The target is a HIT domain-containing protein from Actinomycetes.

Target sequence: MSLYYFGNCRTEEQRAEMERLDAAGICLFCPEVLRAHEKQQVLWETAHWMVTPNEFPYAGTRLHLLLIPKEHVTDLLDLSPAARADFWEVLGAVRERYGLSNYGLGSRNGDSRYTGGTIRHLHVHVLVGTGDEDTREEAEADEGAAPAAFTPVRMKFSSTPHRS

Starting minibinder sequence: DFFDFDFKFDGDGYELEIEFYDEPNTAHFVFFFAYEEDGELVVEVILIRYNLKTGEEETETKIFRKKLKQ

In silico complex, binder last:
């Protein structure tokens, strides 16, 4: 199985680069490669996971991180028992470091041809919005204050035939 | 519902949009699966609203299927 699904590449330059990486056996989300990546800094690691910011955050987020397992799998269900257990440790660390009392999680699982991903290495999205109900209610109750802009966290997935 | 959800098939593919607002002491999980089964494109979405203080959870599963041309 190739490391990338080329049908979801947006440009010929992207496709050529992914084909080159695939031929070289280089997965951008595997540990040695991700740790050296110019655009995807590893912020910290646990025994089985790496934490990196998403270069292109989803609409509605003030924080968008990727949790990337050190194992090369495409589905949460294919993780080793140790990596599955350690996921909760890395999530707990994110909560503590960023002081989160709320957050969203999302993952693409399965074949990139159908999930719309390009990189065939699991990555779990951590999503924090721009405000919560308490913040919105407090701001709206403060007479004379400008209304806080509350945008929902938006996740968009697609598999489009015009890209194949 | 605790998520706003918009799904449609588009030719041999699909478009899916999911929105949620933050809530105090709440984790929102979106597990997304898309695969082929018995000649069909299957899109399965599992949506979970989890209370971080009480451990209570609410789960909604949505499954969409379309036959692929042979």
């Amino acid at each position: 199985m190739s490391l990338y699904y080329f049908g979801n590449c947006r440009t010929e330059e992207q496709r050529a680069e992914m084909e080159r990486l695939d031929a070289a056996g280089i997965c951008l989300f595997c540990p040695e490669v991700l740790r050296a990546h110019e655009k995807q800094q590893v912020l910290w690691e646990t025994a089985h996971w790496m934490v990196t910011p998403n270069e292109f955050p989803y609409a509605g987020t003030r924080l968008h991180l990727l949790l990337i397992p050190k194992e090369h799998v495409t589905d949460l269900l294919d993780l080793s028992p140790a990596a599955r257990a350690d996921f909760w440790e890395v999530l707990g660390a994110v909560r503590e470091r960023y002081g989160l009392s709320n957050y969203g999680l999302g993952s693409r699982n399965g074949d990139s041809r159908y999930t719309g991903g390009t990189i065939r290495h699991l990555h779990v999205h951590v999503l924090v919005g721009t405000g919560d109900e308490d913040t919105r209610e407090e701001a709206e109750a403060d007479e004379g204050a400008a209304p806080a802009a509350f945008t929902p966290v938006r996740m968009k997935f697609s598999s489009t035939p015009h890209r194949s | 519902d605790f998520f706003d959800f918009d799904f449609k098939f588009d030719g041999d593919g699909y478009e899916l949009e999911i929105e949620f607002y933050d809530e105090p002491n709440t984790a929102h999980f979106v597990f997304f699966f898309a695969y082929e089964e018995d000649g069909e494109l299957v899109v399965e979405v599992i949506l979970i609203r989890y209370n971080l203080k009480t451990g209570e959870e609410e789960t909604e599963t949505k499954i969409f299927r379309k036959k692929l041309k042979q």

All structures here were predicted, and every verdict on binding was computed from those models rather than measured.

## Step 1: K8D + L16V + E44K

Together, K8D + L16V + E44K were predicted to be beneficial, and the variant became the baseline. Binder positions 8 and 44 had no steady target contact before or after. V16, in the binder's second strand, kept leucine's backbone hydrogen bonding and side-chain contact with target F157. Binder F29 and F31 gained contacts with target Y103 and L105, respectively. Valine's preference for β-strands may have helped, but no substitution could be credited individually.

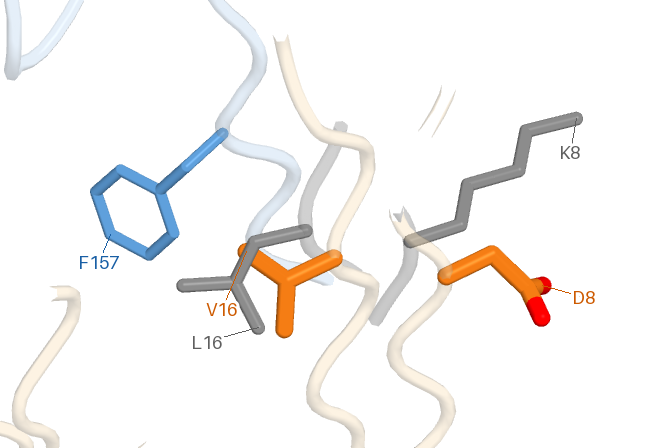
L16V and K8D are shown with target F157, with old side chains in gray, new ones in orange and target residues in blue. Only one of the repeated predictions is pictured each time, with dashes for its possible hydrogen bonds; the description keeps to bonds found in a majority of the models.

## Step 2: F20M

Computed binding went down sharply with F20M. At the end of the second strand, F20 had rested against target G104 and V153 and paired its backbone with V153. The methionine variant could not be placed reliably, suggesting that a flexible chain was a poor replacement for a flat, rigid ring.

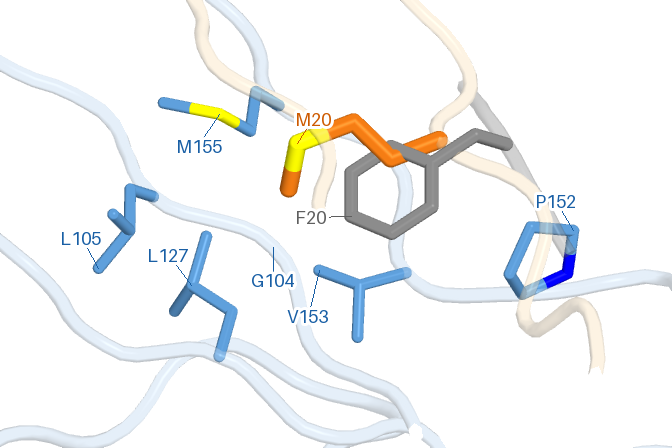
F20M is shown with target G104, L105, V153 and M155.

## Step 3: F33H + L41V + L52I

The combination F33H + L41V + L52I ranked far worse than the baseline. In the third strand, F33 had touched target D75, L77 and N109, whereas the more polar histidine kept only N109. Binder V41 still met target Y114, and binder I52 kept target Y103 while adding R95. Binder Y14 and V16 both lost side-chain contact with target F157, so the cost may have been spread across several sites.

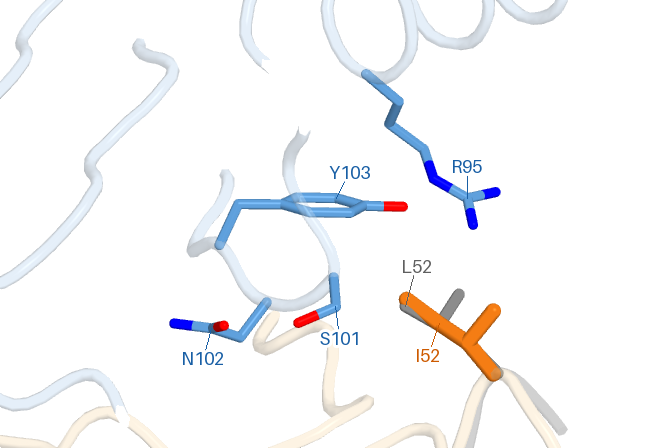
L52I is shown with target R95, S101, N102 and Y103.

## Step 4: H28Y + Y35F

H28Y + Y35F was predicted to weaken binding greatly. Binder H28 had formed backbone hydrogen bonds with target Y103 and L105, while binder Y35 only grazed target Y114. The variant had no dependable binding position. Those contacts did not explain the loss, since tyrosine can make the same backbone bonds as histidine.

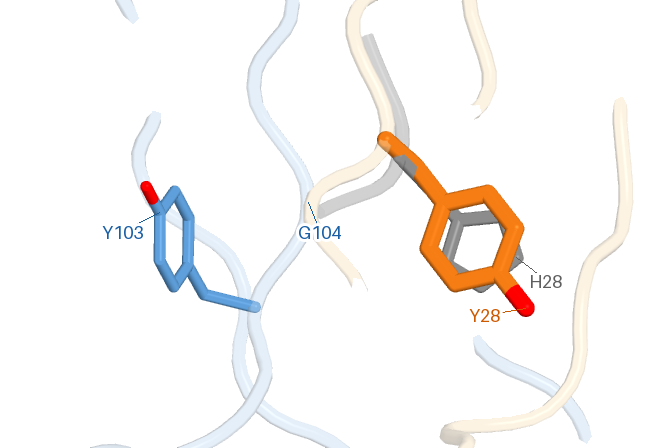
H28Y is shown with target Y103 and G104.

## Step 5: K69A

K69A was predicted to be neutral and was not kept. This lysine near the binder's C-terminus had only brushed target R163, and alanine made no lasting contact. Its long, charged side chain apparently contributed little.

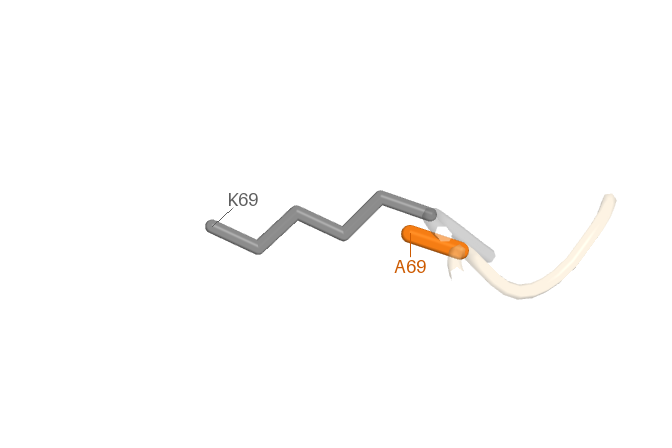
K69A is shown with no target residue close enough to be drawn.

## Step 6: Y14D + I18F + L52V

With Y14D + I18F + L52V, computed binding fell steeply. Binder Y14 had lain against target Y114 and F157 to S159, and hydrogen-bonded to the backbone of Y114 and T115. Binder I18 had touched target F157, and binder L52 target Y103. No reliable complex emerged. Trading a large ring for a small, charged aspartate was one plausible cause, though the other substitutions could also have disturbed the packing.

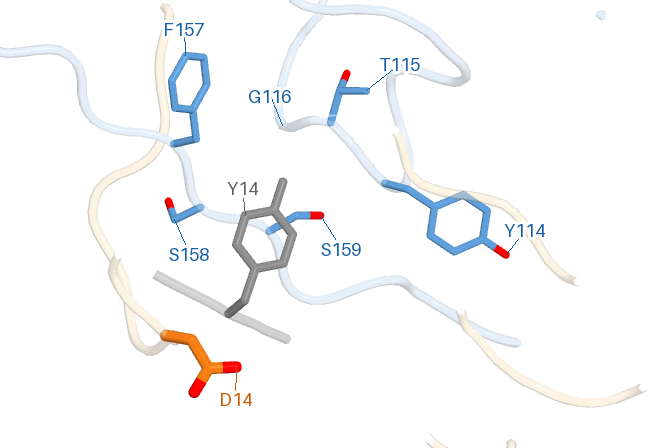
Y14D is shown on the earlier design's pose with target Y114, T115, F157 and S159.

## Step 7: F20V + P24L + F31T

F20V + P24L + F31T was predicted to be strongly deleterious, and the binder's placement became uncertain. Two binder rings were removed: F20 from beside target G104 and V153, and F31 from beside target L76 and L105. The binder's loop residue P24 had scarcely reached target S101. Loss of hydrophobic surface was a likely explanation, consistent with step 2.

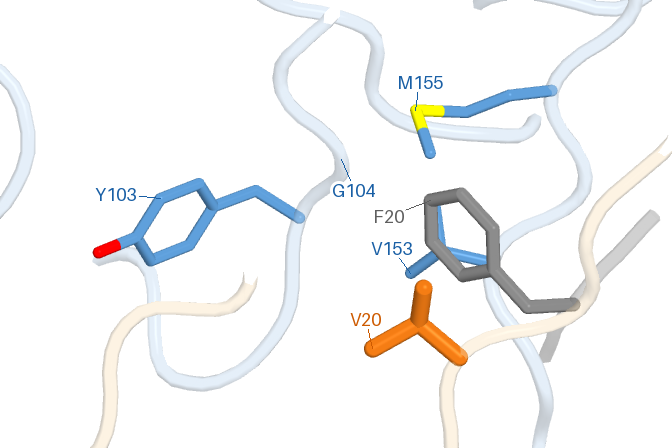
F20V is shown with target Y103, G104, V153 and M155.

## Step 8: H28Y + F32H

The pair H28Y + F32H ranked worse. Both third-strand positions kept their backbone hydrogen bonds, and H32 still touched target T115 and F157. Binder E15 gained a salt bridge to target K156, but the F29 and F31 contacts gained in step 1 disappeared. Histidine may have suited the surface of target F157 less well than phenylalanine. Unlike step 4, this variant kept a defined pose, so H28Y did not always abolish it.

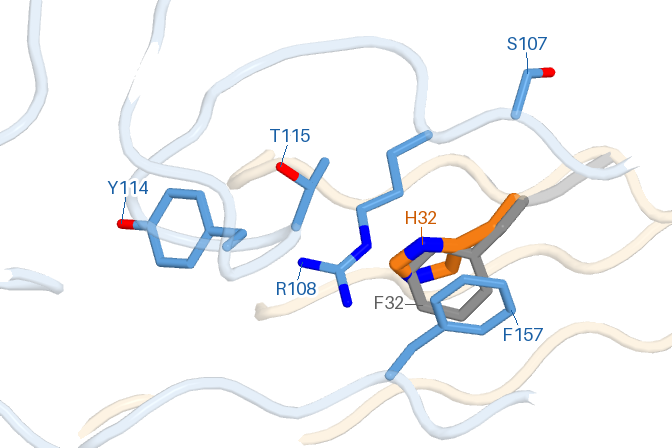
F32H is shown with target S107, R108, T115 and F157.

## Step 9: A27Y + E36D

A27Y + E36D was predicted to diminish binding severely. Binder A27 had sat against target Y103, and binder E36 had hydrogen-bonded to target Y114. The variant yielded no trustworthy pose. Tyrosine may have crowded a space suited to a methyl group, or the shorter aspartate may have fallen short of its partner.

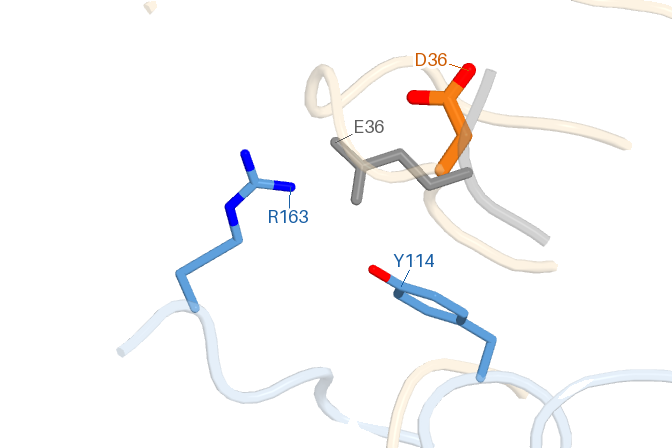
E36D is shown on the earlier design's pose with target Y114 and R163.

## Step 10: Y14F + T26S + L41Y

Computed binding dropped a long way with Y14F + T26S + L41Y, and the complex could not be modelled with confidence. The substitutions removed the hydroxyl of binder Y14, trimmed binder T26 where its backbone paired with target Y103, and enlarged binder L41 beside target Y114. This step alone could not separate their effects.

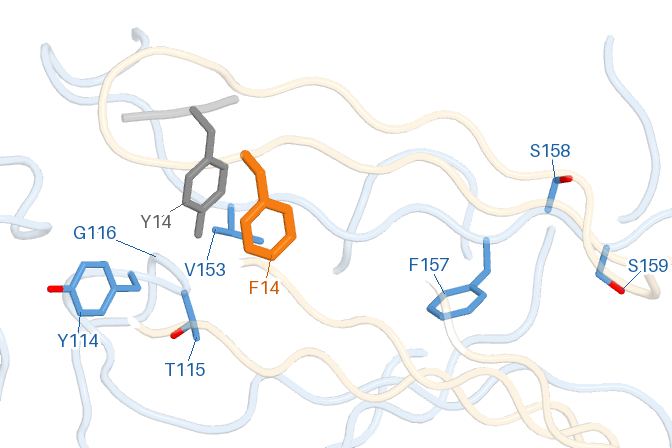
Y14F is shown with target Y114, T115, F157 and S159.

## Step 11: Y14F

On its own, Y14F ranked about level with the baseline and was not adopted. Phenylalanine lost the hydrogen bonds to the backbone of target Y114 and T115 but stayed paired with S159, while binder E36 gained a salt bridge to target R113. The hydroxyl thus seemed dispensable here, which pointed to T26S, L41Y or the combination as the problem in step 10.

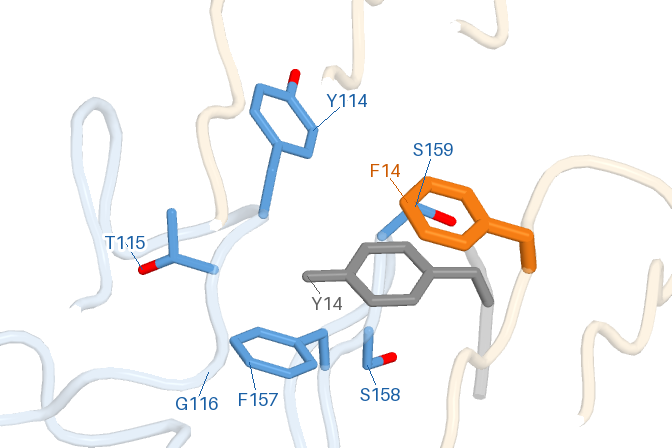
Y14F alone is shown with target Y114, T115, F157 and S159.

## Step 12: D22K

D22K was predicted to boost binding and joined the baseline. In the loop after the binder's second strand, aspartate had hydrogen-bonded to target N102 and the backbone of G129. Lysine kept the G129 bond, still touched N102, and exchanged contact with G131 for T130. It also came near the like-charged target R62, so the contacts did not readily explain the gain. The acidic target stretch D132 to D134 may have favored a positive side chain.

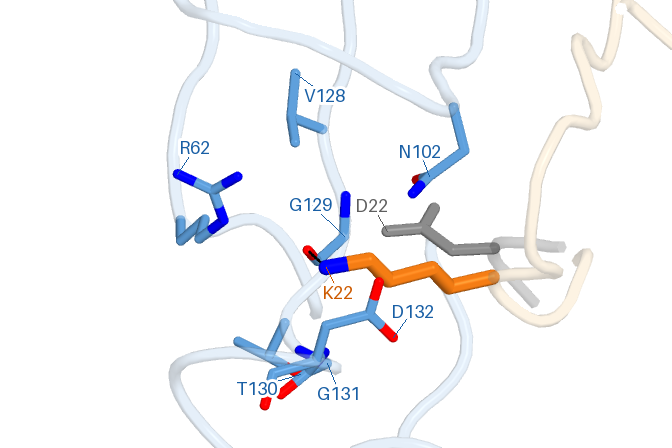
D22K is shown with target R62, N102, G129, T130 and D132.

## Step 13: K22N + T26S + F32I

K22N + T26S + F32I ranked far below the new baseline. Binder N22 kept the bond to target G129 but lost contact with N102 and T130. Binder I32 retained target F157 but no longer reached R108. Backbone pairing survived, and binder S26 even added a bond to target S101, suggesting that strand pairing could not make up for reduced side-chain contact.

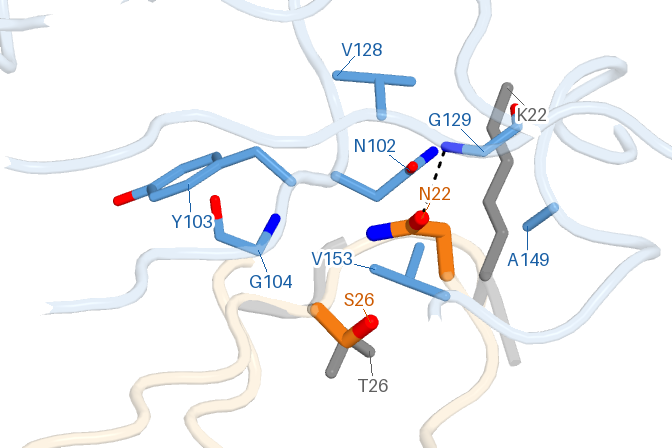
K22N and T26S are shown with target N102, Y103, G104 and G129.

## Step 14: F29W + A34I

F29W + A34I was predicted to strengthen binding, and both substitutions were carried forward. The pose shifted, with the binder's third strand sliding two residues along the target. A34 had merely touched target Y114 and T115, but I34 took over the former role of binder F32, pairing with target S107 and N109 and contacting R108, T115 and F157.

Binder F29 had lain against target L105, whereas W29 met Y103 and hydrogen-bonded to the backbone of S101. Binder Y14 also gained a hydrogen bond to target R108. The strand-favoring isoleucine and the larger indole ring may both have stabilized this alignment, but neither was tested alone.

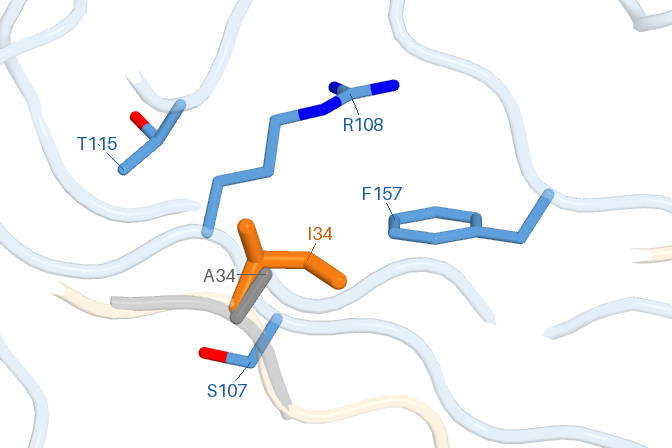
A34I is shown with target S107, R108, T115 and F157, with the old binder laid onto the new pose.

## Step 15: V16A + W29I + L41A

Against this baseline, V16A + W29I + L41A was predicted to be highly deleterious. Binder A16 kept its backbone pairing with target F157. Binder I29 still touched target Y103 but lacked a side-chain donor for the S101 bond, and binder A41 met target Y114 instead of T115. Binder Y14 lost its hold on target T115 as well. Shrinking three side chains at once probably loosened the fit.

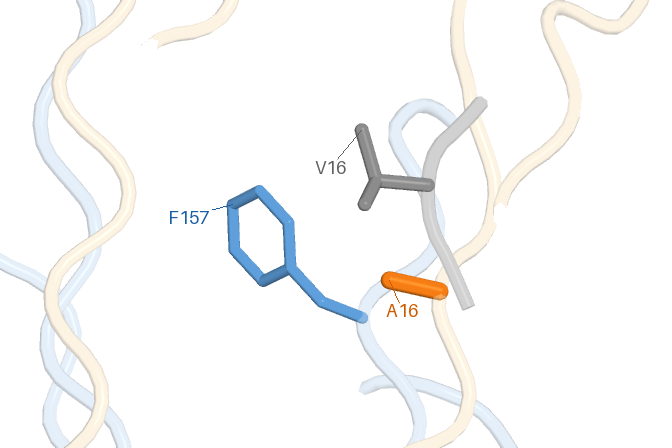
V16A is shown with target F157.

## Step 16: F20P + V30F

Predicted binding was much weaker with F20P + V30F, and no convincing pose remained. Binder F20 and V30 had both contacted target M155 while pairing with target strands. Proline lacks the amide hydrogen used in such pairing and, like the earlier replacements for F20, has no aromatic ring. Phenylalanine may also have overfilled the space at position 30.

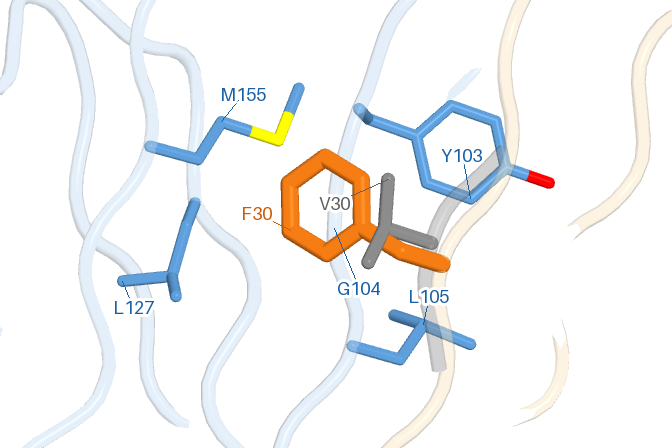
V30F is shown on the earlier design's pose with target Y103, L105, L127 and M155.

## Step 17: H28D + F32W

H28D + F32W ranked much worse, leaving the binder's position unresolved. Since the shift, binder H28 had hydrogen-bonded to target N102, and binder F32 had lain over target G106 and F157. Aspartate is a poor strand former, and tryptophan may have been too large for the space above the glycine.

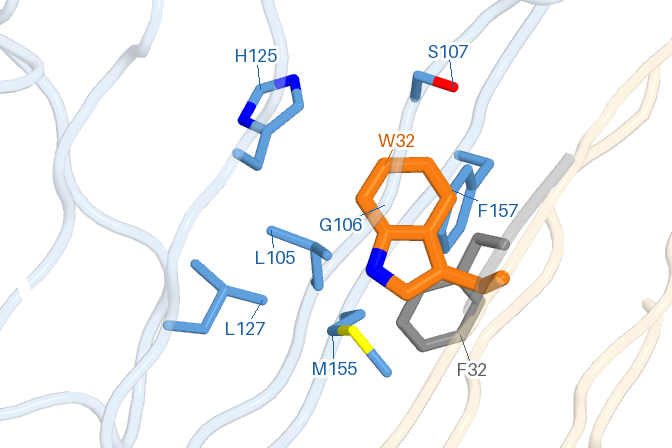
F32W is shown with target L105, G106, S107 and F157.

## Step 18: I18T + Y21D + V30G

Computed binding went down heavily with I18T + Y21D + V30G, and no pose was well supported. Binder Y21 had covered target F150, T151 and P152, a surface probably ill suited to aspartate. Binder I18 had paired with target M155, and binder V30 had rested against it. Threonine added polarity, while glycine removed a side chain and likely made the strand too flexible.

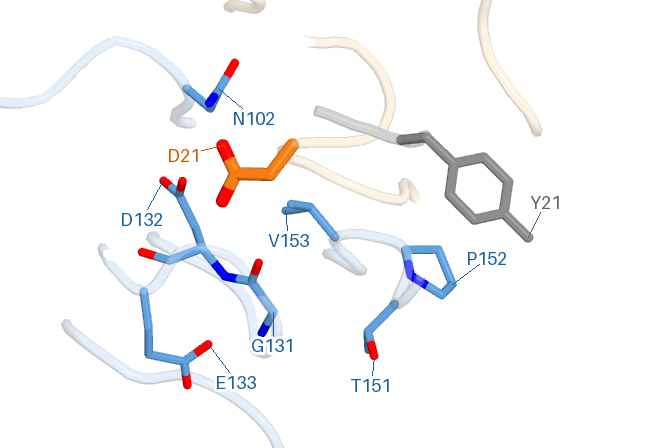
Y21D is shown on the earlier design's pose with target D132, T151, P152 and V153.

## What the predictions favor

The best design came from step 14 and carried K8D + L16V + D22K + F29W + A34I + E44K. It ranked far better than the start, with a confidently predicted interface.

Final sequence: DFFDFDFDFDGDGYEVEIEFYKEPNTAHWVFFFIYEEDGELVVKVILIRYNLKTGEEETETKIFRKKLKQ

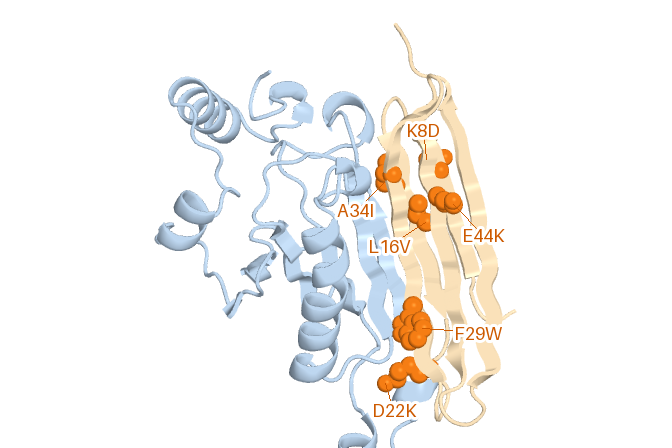
The final complex is shown with the target in pale blue, the binder in pale orange and the side chains that differ from the start as orange spheres.

The predictions favored a binder that paired with two target strands, using binder positions 14 to 20 along target V153 to S159 and positions 28 to 34 along target S101 to N109. Hydrophobic side chains filled in around this backbone pairing: binder F20 and V30 at target M155, and binder F32 and I34 at target F157. Binder F20 had the clearest support, as even methionine alone was predicted to be very costly.

Around that core, the models favored lysine at binder position 22, which finally lay beside target D132, and tryptophan at 29 together with isoleucine at 34. They also retained rings at binder positions 14 and 21, although the Y14 hydroxyl was dispensable before the shift. Binder K69 mattered little.

The predictions argued against replacing interface rings with small or polar residues, putting proline or glycine in the paired strands, and adding bulk at binder positions 30 and 32. Most of those warnings came from combined substitutions, so they apply less certainly to any single position.